Binding this site on the DUF371 domain-containing protein from Nitrososphaerota is a problem of replacing water. The surface, mostly loops, mixes arginines, glutamates, histidines and serines with a small nonpolar patch, and any polar group that a binder buries needs a new partner. The binder here is a nanobody (VHH). All structures and binding effects described are inferred by computation, not observed.

Target sequence: MICEVSFRGHDCIRSNHERTVEVTTGSDLTPAGDCILGVGASAGCAGLPAGIREALRRPGARVRCTFEAGGHSFTVSGHGDPGLVLSDPHDIVLRRSSFICPRTMAVRCDKASDMAPRGMVRALREPGAGGRLVISVD

Starting nanobody: EVQLVESGGGLVQPGRSLTLSCAASGFTVSSYAMGWYRQAPGKQRELVAAIDDGDTVYADSVKGRFTISRDNAKNSIYLQMNSLRPEDTALYYCAREDVEDFTVDIVWGQGTQVTVSS

Structure prediction before any mutation:
Amino acid sequence: MICEVSFRGHDCIRSNHERTVEVTTGSDLTPAGDCILGVGASAGCAGLPAGIREALRRPGARVRCTFEAGGHSFTVSGHGDPGLVLSDPHDIVLRRSSFICPRTMAVRCDKASDMAPRGMVRALREPGAGGRLVISVD
Amino acid sequence: EVQLVESGGGLVQPGRSLTLSCAASGFTVSSYAMGWYRQAPGKQRELVAAIDDGDTVYADSVKGRFTISRDNAKNSIYLQMNSLRPEDTALYYCAREDVEDFTVDIVWGQGTQVTVSS
């Protein structure tokens, strides 16, 4: 099962956090938001298709998230969980930990935002930059 | 090398407050998901509060009464427990979560006893 979330770049994107990757529907970003890879996202967790939200809660669900921007690709593999809340209207967070809150879409992920290609991060800082997050749940 | 040392437990009357402390060594608390768990006699260990990357969660039974916090300078986490009730009586554990190869591994402290009795 697959869906897509679009997002935009921002000149403050750092994508330099060792434990999380995030996109947000919000449009403002300061350098303190070092896990954020995209702003102006088309959906947060609550806005994901119902079928995707149901699939993410299945026992043993596997998740692949591919970020595409500026001719670069960055894939994070992780897991769903029956305890996922998926109620946050603004944010989608991928976590290397198993921590679950309303913003958490995937847990026990293999990568975080500091592992995104630096060429992708530089491209996302350019005026008018955008990208997409492709979510695949098995 | 990796150690978690809880302190601050004790015997208190209902309605009173306690602060639990967990001093960590061998790792940096801000780099991991951290939590407080509790276990009453004959019951399973349950999550009380957790903190990861600035986000916090609480068990429904403690919301509004308990607060987890982190002090990076002291490499410690805390649990502020207000309006204590007899049902809060338990052995309280500090925990660090590590995920390796998609497997969750938890490091536990020794626990500190909290007893709420009139």
């Amino acid at each position: 099962m697959i869906c897509e979330v679009s997002f935009r770049g921002h000149d403050c994107i750092r994508s330099n956090h060792e434990r999380t990757v995030e996109v947000t529907t919000g449009s403002d970003l300061t350098p303190a938001g070092d896990c954020i890879l995209g702003v102006g996202a088309s959906a947060g967790c609550a806005g994901l298709p119902a079928g995707i939200r149901e699939a993410l809660r299945r026992p043993g669900a596997r998740v692949r998230c591919t970020f595409e921007a500026g001719g670069h690709s960055f894939t994070v593999s992780g897991h769903g969980d029956p305890g996922l809340v998926l109620s946050d209207p603004h944010d989608i967070v991928l976590r290397r930990s198993s921590f679950i809150c309303p913003r958490t879409m995937a847990v026990r992920c293999d990568k975080a935002s500091d592992m995104a290609p630096r060429g992708m991060v530089r491209a996302l800082r350019e005026p008018g930059a955008g990208g997409r997050l492709v979510i695949s749940v098995d | 090398e990796v150690q978690l040392v809880e302190s601050g437990g004790g015997l208190v009357q209902p309605g009173r407050s306690l602060t639990l402390s967990c001093a960590a060594s061998g790792f940096t608390v801000s780099s991991y998901a951290m939590g407080w768990y509790r276990q009453a006699p004959g019951k399973q260990r349950e999550l009380v509060a957790a903190i990861d990357d600035g986000d916090t969660v609480y068990a429904d039974s403690v919301k509004g009464r308990f607060t987890i916090s982190r002090d990076n300078a002291k490499n410690s986490i805390y649990l502020q427990m207000n309006s204590l009730r007899p049902e809060d009586t338990a052995l309280y554990y500090c925990a660090r979560e590590d995920v390796e190869d998609f497997t969750v591994d938890i490091v536990w402290g020794q626990g500190t006893q909290v007893t709420v009795s009139s």

Residues are numbered sequentially along each chain, not by an antibody scheme. Each round edits the parent, the best design so far.

## Round 1: D52N and D55E

Both edits lie in CDR2. Binder Asp52 forms salt bridges with target Arg19 and Arg95, and binder Asp55 with target Arg95 and Arg103. The variant is predicted to bind less avidly than the parent. It has no reliable pose; losing one charge or displacing the other may disturb this network.

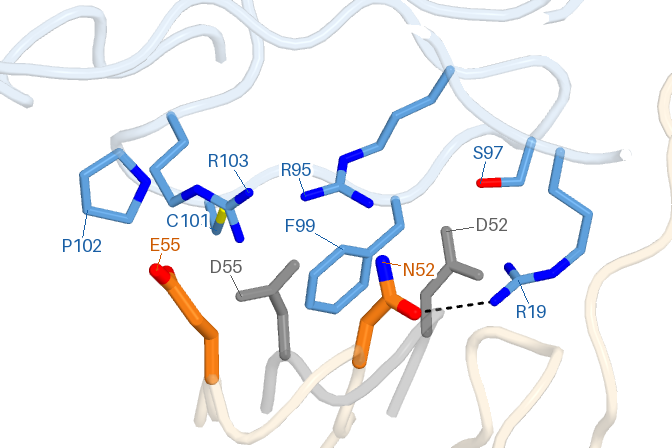
D52N and D55E near target Arg19, Arg95 and Arg103, with old side chains gray, new ones orange and target residues blue. Only one of the repeated predictions is pictured each time, with dashes for its possible hydrogen bonds; some don't hold up in repeat predictions, and the text doesn't count them.

## Round 2: Y32D and E97N

Tyr32 in CDR1 grazes target Arg19, while Glu97 in CDR3 hydrogen-bonds to the side chain and backbone of target Ser98. The variant shows poorer predicted binding. Its placement is uncertain, and either edit could be responsible.

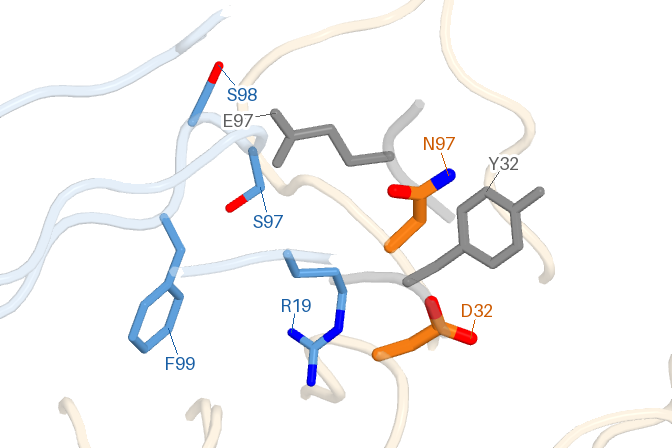
Y32D and E97N near target Arg19, Ser97 and Ser98.

## Round 3: E97S

Binder Glu97, which also rests against target Ser97, now changes alone. E97S is predicted to be unfavorable for binding. No dependable pose emerges, but serine is plausibly too short to maintain the hydrogen bonds to target Ser98.

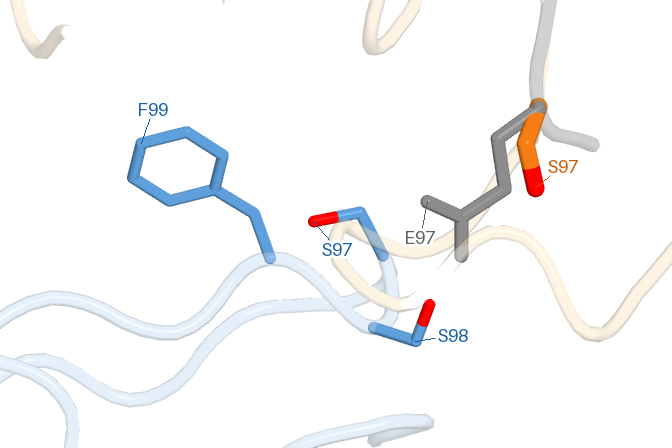
E97S laid onto the parent's pose, near target Ser97, Ser98 and Phe99.

## Round 4: I51V and D55W

In CDR2, Ile51 brushes target Phe99, while Asp55 lies against target Phe99 and Cys101 as it bridges the arginines. Versus the parent, the variant is modelled as the weaker binder. Its contacts are unresolved; replacing a carboxylate with a bulky indole seems the likelier cause, though neither edit is isolated.

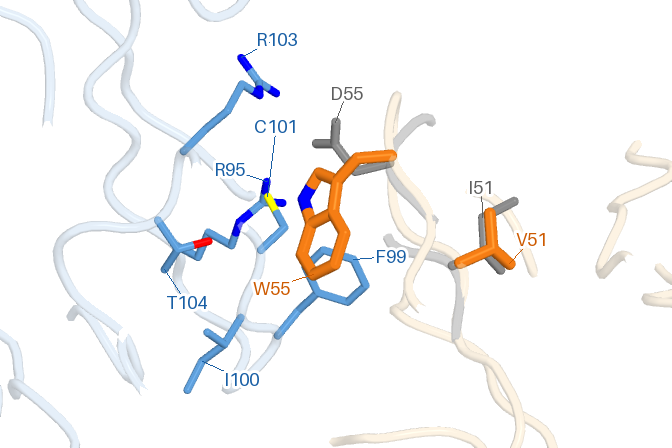
I51V and D55W laid onto the parent's pose, near target Arg95, Phe99 and Arg103.

## Round 5: A33I and E100I

Ala33 in CDR1 lightly touches target Arg19 and Ser97; Glu100 in CDR3 has no lasting contact. The variant is expected to bind less tightly than the parent. It cannot be placed reliably, so crowding by the branched binder Ile33 is only a possibility.

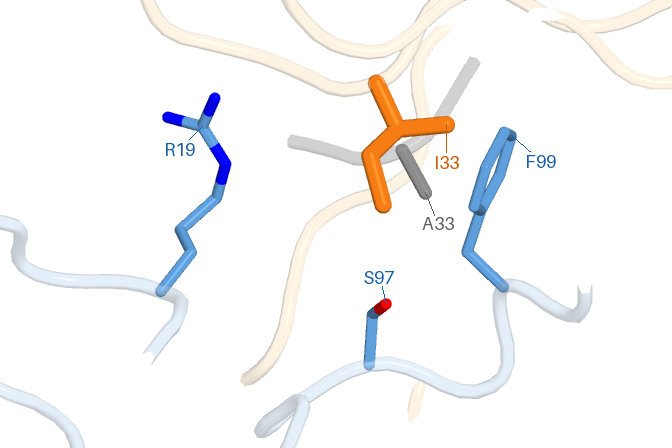
A33I near target Arg19, Ser97 and Phe99.

## Round 6: F102S

Phe102 in CDR3 rests on target His79 and Asp110 and makes a backbone hydrogen bond to target Arg108. The F102S variant shows better predicted binding and becomes the parent. Serine keeps the His79 contact and the hydrogen bond but loses Asp110. A small hydroxyl may suit these polar surroundings better than a phenyl ring.

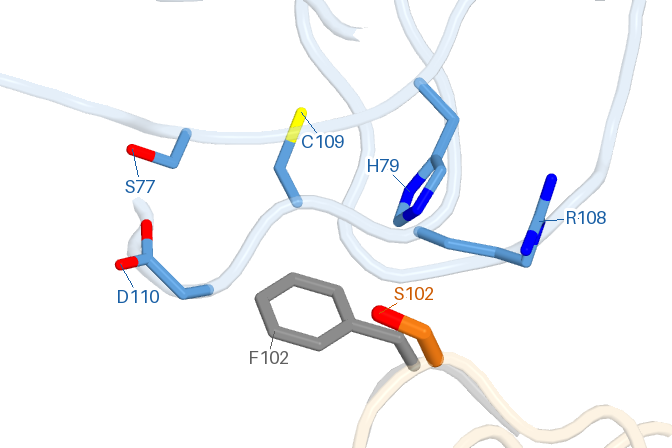
F102S near target His79, Arg108 and Asp110.

## Round 7: G54R

Gly54 sits among the CDR2 aspartates without a steady target contact. G54R is computed to be favorable for binding and is carried forward. The arginine forms salt bridges with target Glu22 and Asp91, and binder Asp55 gains packing against target Arg95. These gains may outweigh repulsion from nearby target Arg103.

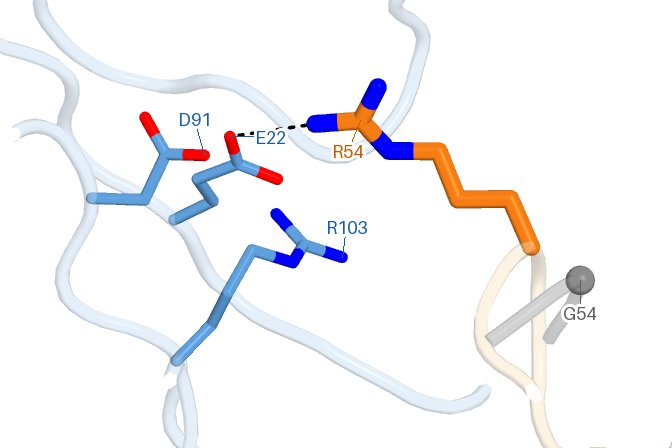
G54R near target Glu22, Asp91 and Arg103.

## Round 8: D52T

Besides its salt bridges, binder Asp52 hydrogen-bonds to target Ser97 and lies against target Phe99. Versus the parent, the D52T variant is expected to be much the weaker binder. No trustworthy pose results. Threonine, like asparagine in round 1, is neutral, which suggests that the target's arginines need a countercharge here.

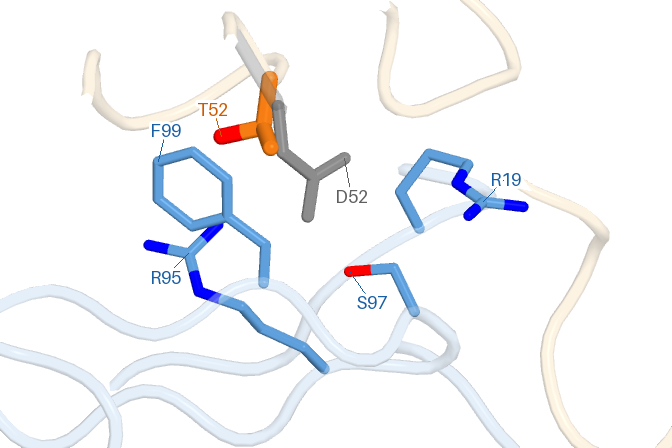
D52T laid onto the parent's pose, near target Arg19, Arg95, Ser97 and Phe99.

## Round 9: I106L

Ile106 in CDR3 makes no persistent target contact. The I106L variant is predicted to bind about as well as the parent, which is retained. Leucine likewise stays clear of the target, so exchanging isomers presumably changes little.

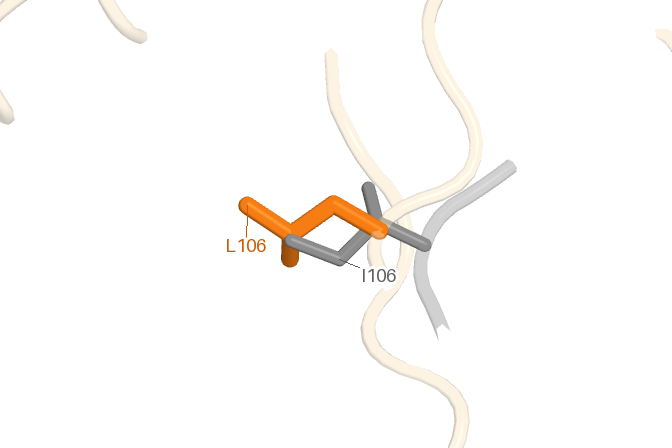
I106L, with no target residue near enough to draw.

## Round 10: D53Y and D55N

In CDR2, Asp53 hydrogen-bonds to target His17 and Thr20, and Asp55 pairs with target Arg95 and Arg103. The variant shows far poorer modelled binding. Without a reliable pose, tyrosine's bulk and the charge lost at position 55 both remain plausible causes.

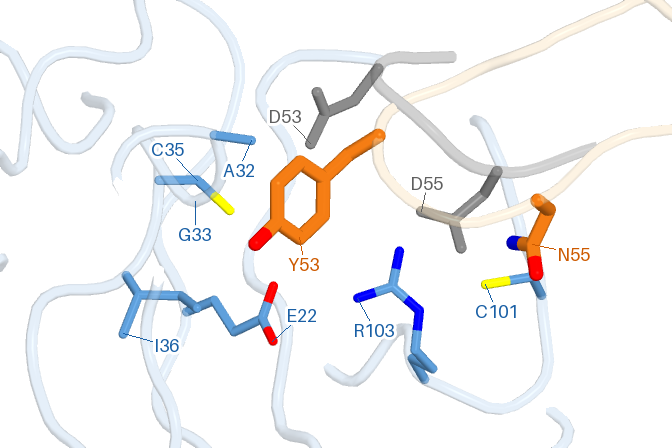
D53Y and D55N with target Glu22, Cys101 and Arg103.

## Round 11: T103V and D105N

Neither Thr103 nor Asp105 in CDR3 steadily engages the target. Together the edits are predicted to be favorable for binding, and both enter the parent. The new residues also lack steady contacts, so the interface does not explain the gain.

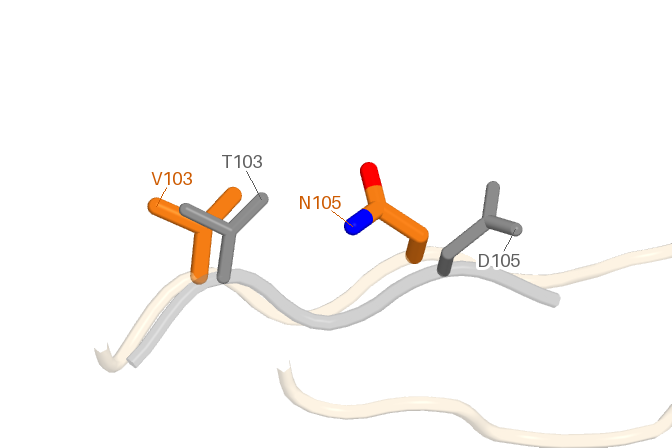
T103V and D105N, with no target residue near enough to draw.

## Round 12: A33I and S102F

Binder Ala33 grazes target Ser97, while binder Ser102 meets target His79 and Arg108. Versus the parent, this variant is computed to be a far weaker binder. Its pose is unresolved. It reverses round 6 and repeats the isoleucine of round 5, so both edits may contribute.

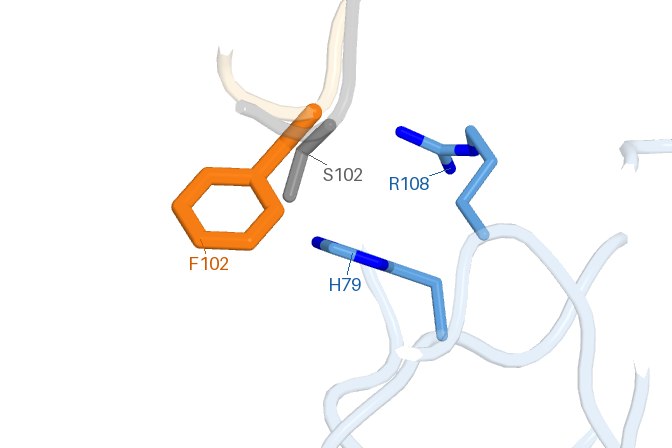
S102F laid onto the parent's pose, near target His79 and Arg108.

## Round 13: D53T and E100I

In this parent, binder Asp53 touches and hydrogen-bonds to target His17, and binder Glu100 has no steady partner. The variant is predicted to bind more avidly than the parent, and replaces it. Binder Thr53 packs against target Arg19, while binder Ile100 makes no lasting contact. Shedding carboxylates that lack salt bridges may ease desolvation, but neither edit can be credited alone.

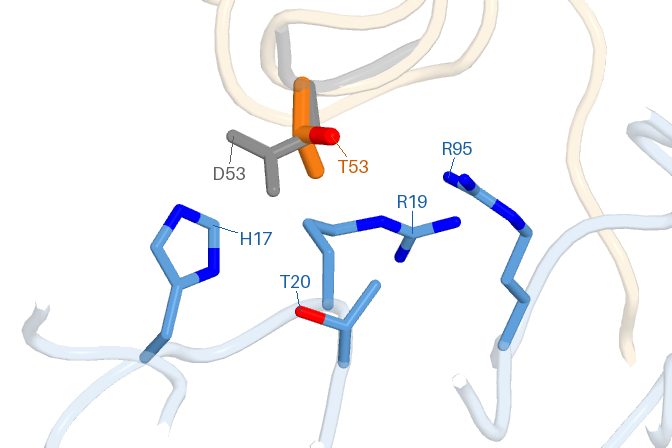
D53T near target His17, Arg19 and Thr20.

## Round 14: Y32Q

Binder Tyr32 only skims target Arg19. The Y32Q variant shows poorer computed binding. Glutamine keeps that light touch, and binder Asp55 gains packing against target Arg95, so the contacts leave the loss unexplained. The ring may help shape CDR1.

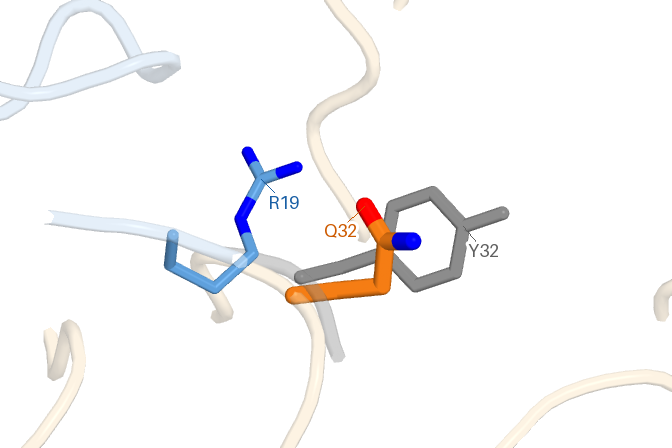
Y32Q near target Arg19.

## Round 15: E97L

Binder Glu97 still holds target Ser98 by side chain and backbone. E97L is predicted to be strongly unfavorable for binding. Leucine makes no steady contact, and its side chain cannot hydrogen-bond. Taken with the shorter serine and asparagine, this suggests a need for both reach and a polar, perhaps charged, tip.

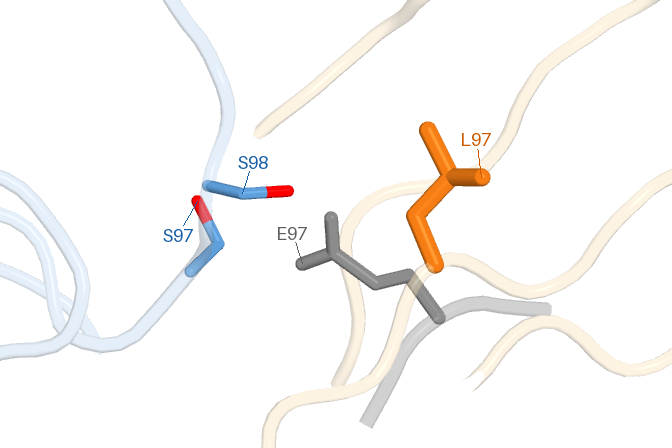
E97L near target Ser97 and Ser98.

## Round 16: D55Q and V104Y

Binder Asp55 bridges target Arg95 and Arg103, and Val104 in CDR3 leans on target Arg108. Versus the parent, the variant is modelled as much the weaker binder. The nanobody adopts a different pose, its Gln55 just reaching target Pro102 and its Tyr104 brushing target His17 and Asp34. Either edit could have unseated it.

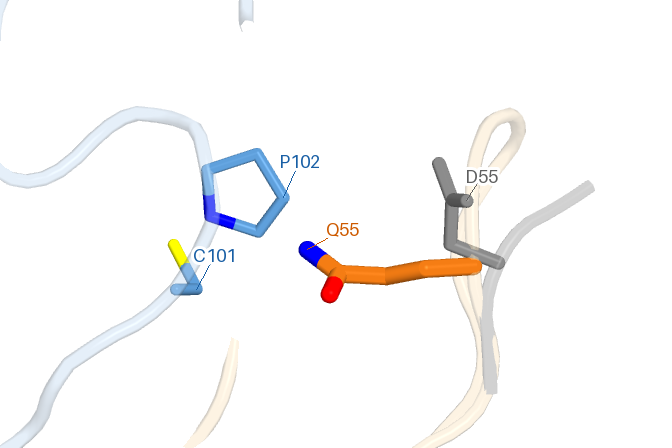
D55Q near target Cys101 and Pro102, with the parent laid onto the new pose.

## Round 17: D55F

Binder Asp55, in contact with target Arg95, Phe99, Cys101 and Arg103, now changes alone. The D55F variant is expected to bind far less avidly than the parent. No pose is dependable. Since every variant at this position fares worse, including the double edit with glutamate, both charge and short length may matter.

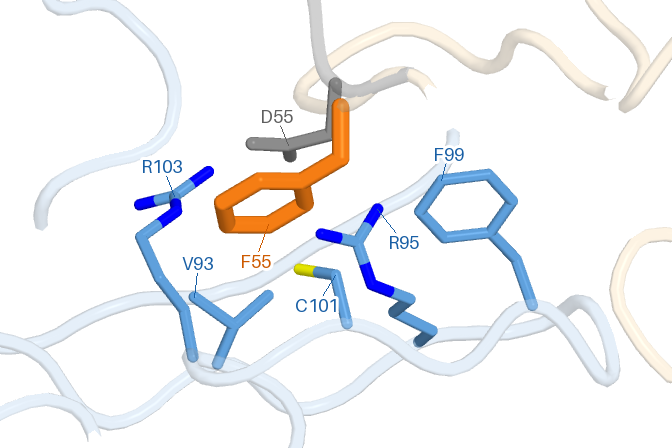
D55F laid onto the parent's pose, near target Arg95, Phe99 and Arg103.

## Round 18: V104W

Binder Val104 sits against target Arg108. The V104W variant shows much poorer predicted binding. Its contacts cannot be assigned, but tryptophan, like tyrosine in round 16, may be too large for the space that valine fills.

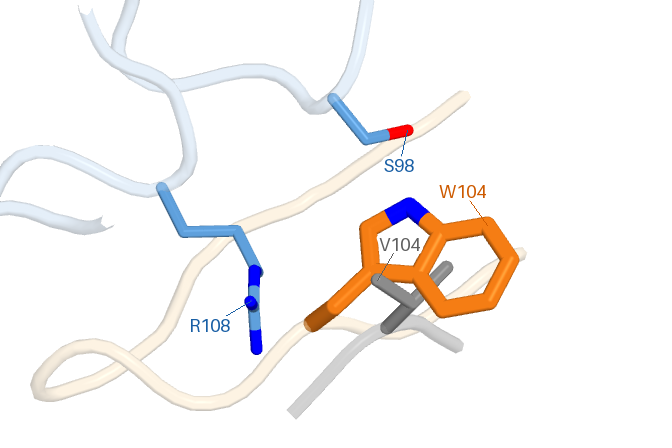
V104W near target Ser98 and Arg108.

## The resulting design

The best design carries D53T, G54R, E100I, F102S, T103V and D105N. It is predicted to bind far better than the starting nanobody, through a confidently modelled interface.

Final sequence: EVQLVESGGGLVQPGRSLTLSCAASGFTVSSYAMGWYRQAPGKQRELVAAIDTRDTVYADSVKGRFTISRDNAKNSIYLQMNSLRPEDTALYYCAREDVIDSVVNIVWGQGTQVTVSS

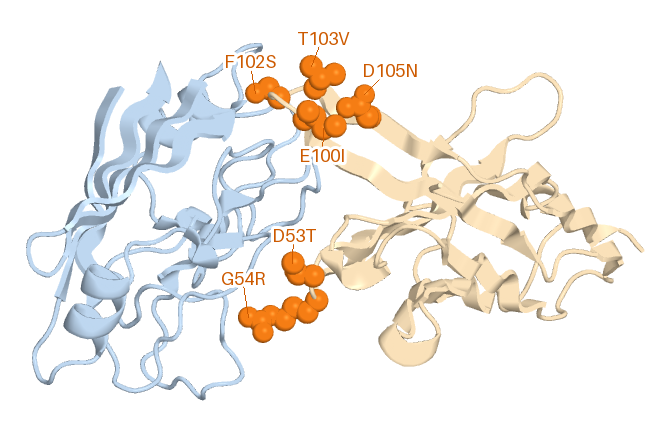
The final complex, with the target pale blue, the binder pale orange and side chains that differ from the start as orange spheres.

The predictions favor a binder whose acids have specific partners. Its Asp52 pairs with target Arg95, its Asp55 with target Arg95 and Arg103, and its Glu97 hydrogen-bonds to target Ser98. Small nonpolar side chains surround them: binder Ala50 and Val57 on target Phe99, and binder Val99 and Val104 on target Arg108, although only Val104 is tested. Binder Ser31, also untested, hydrogen-bonds to target Glu18 and Arg19.

Elsewhere on the binder, the predictions favor Tyr32, the small polar Ser102, and Arg54, although the last one's salt bridges do not persist in the final model. Thr53 with Ile100, and Val103 with Asn105, are supported only as pairs. The same predictions argue against replacing the acids at 52, 55 and 97, against large aromatic rings at 102 and 104 and, more tentatively, against isoleucine at 33.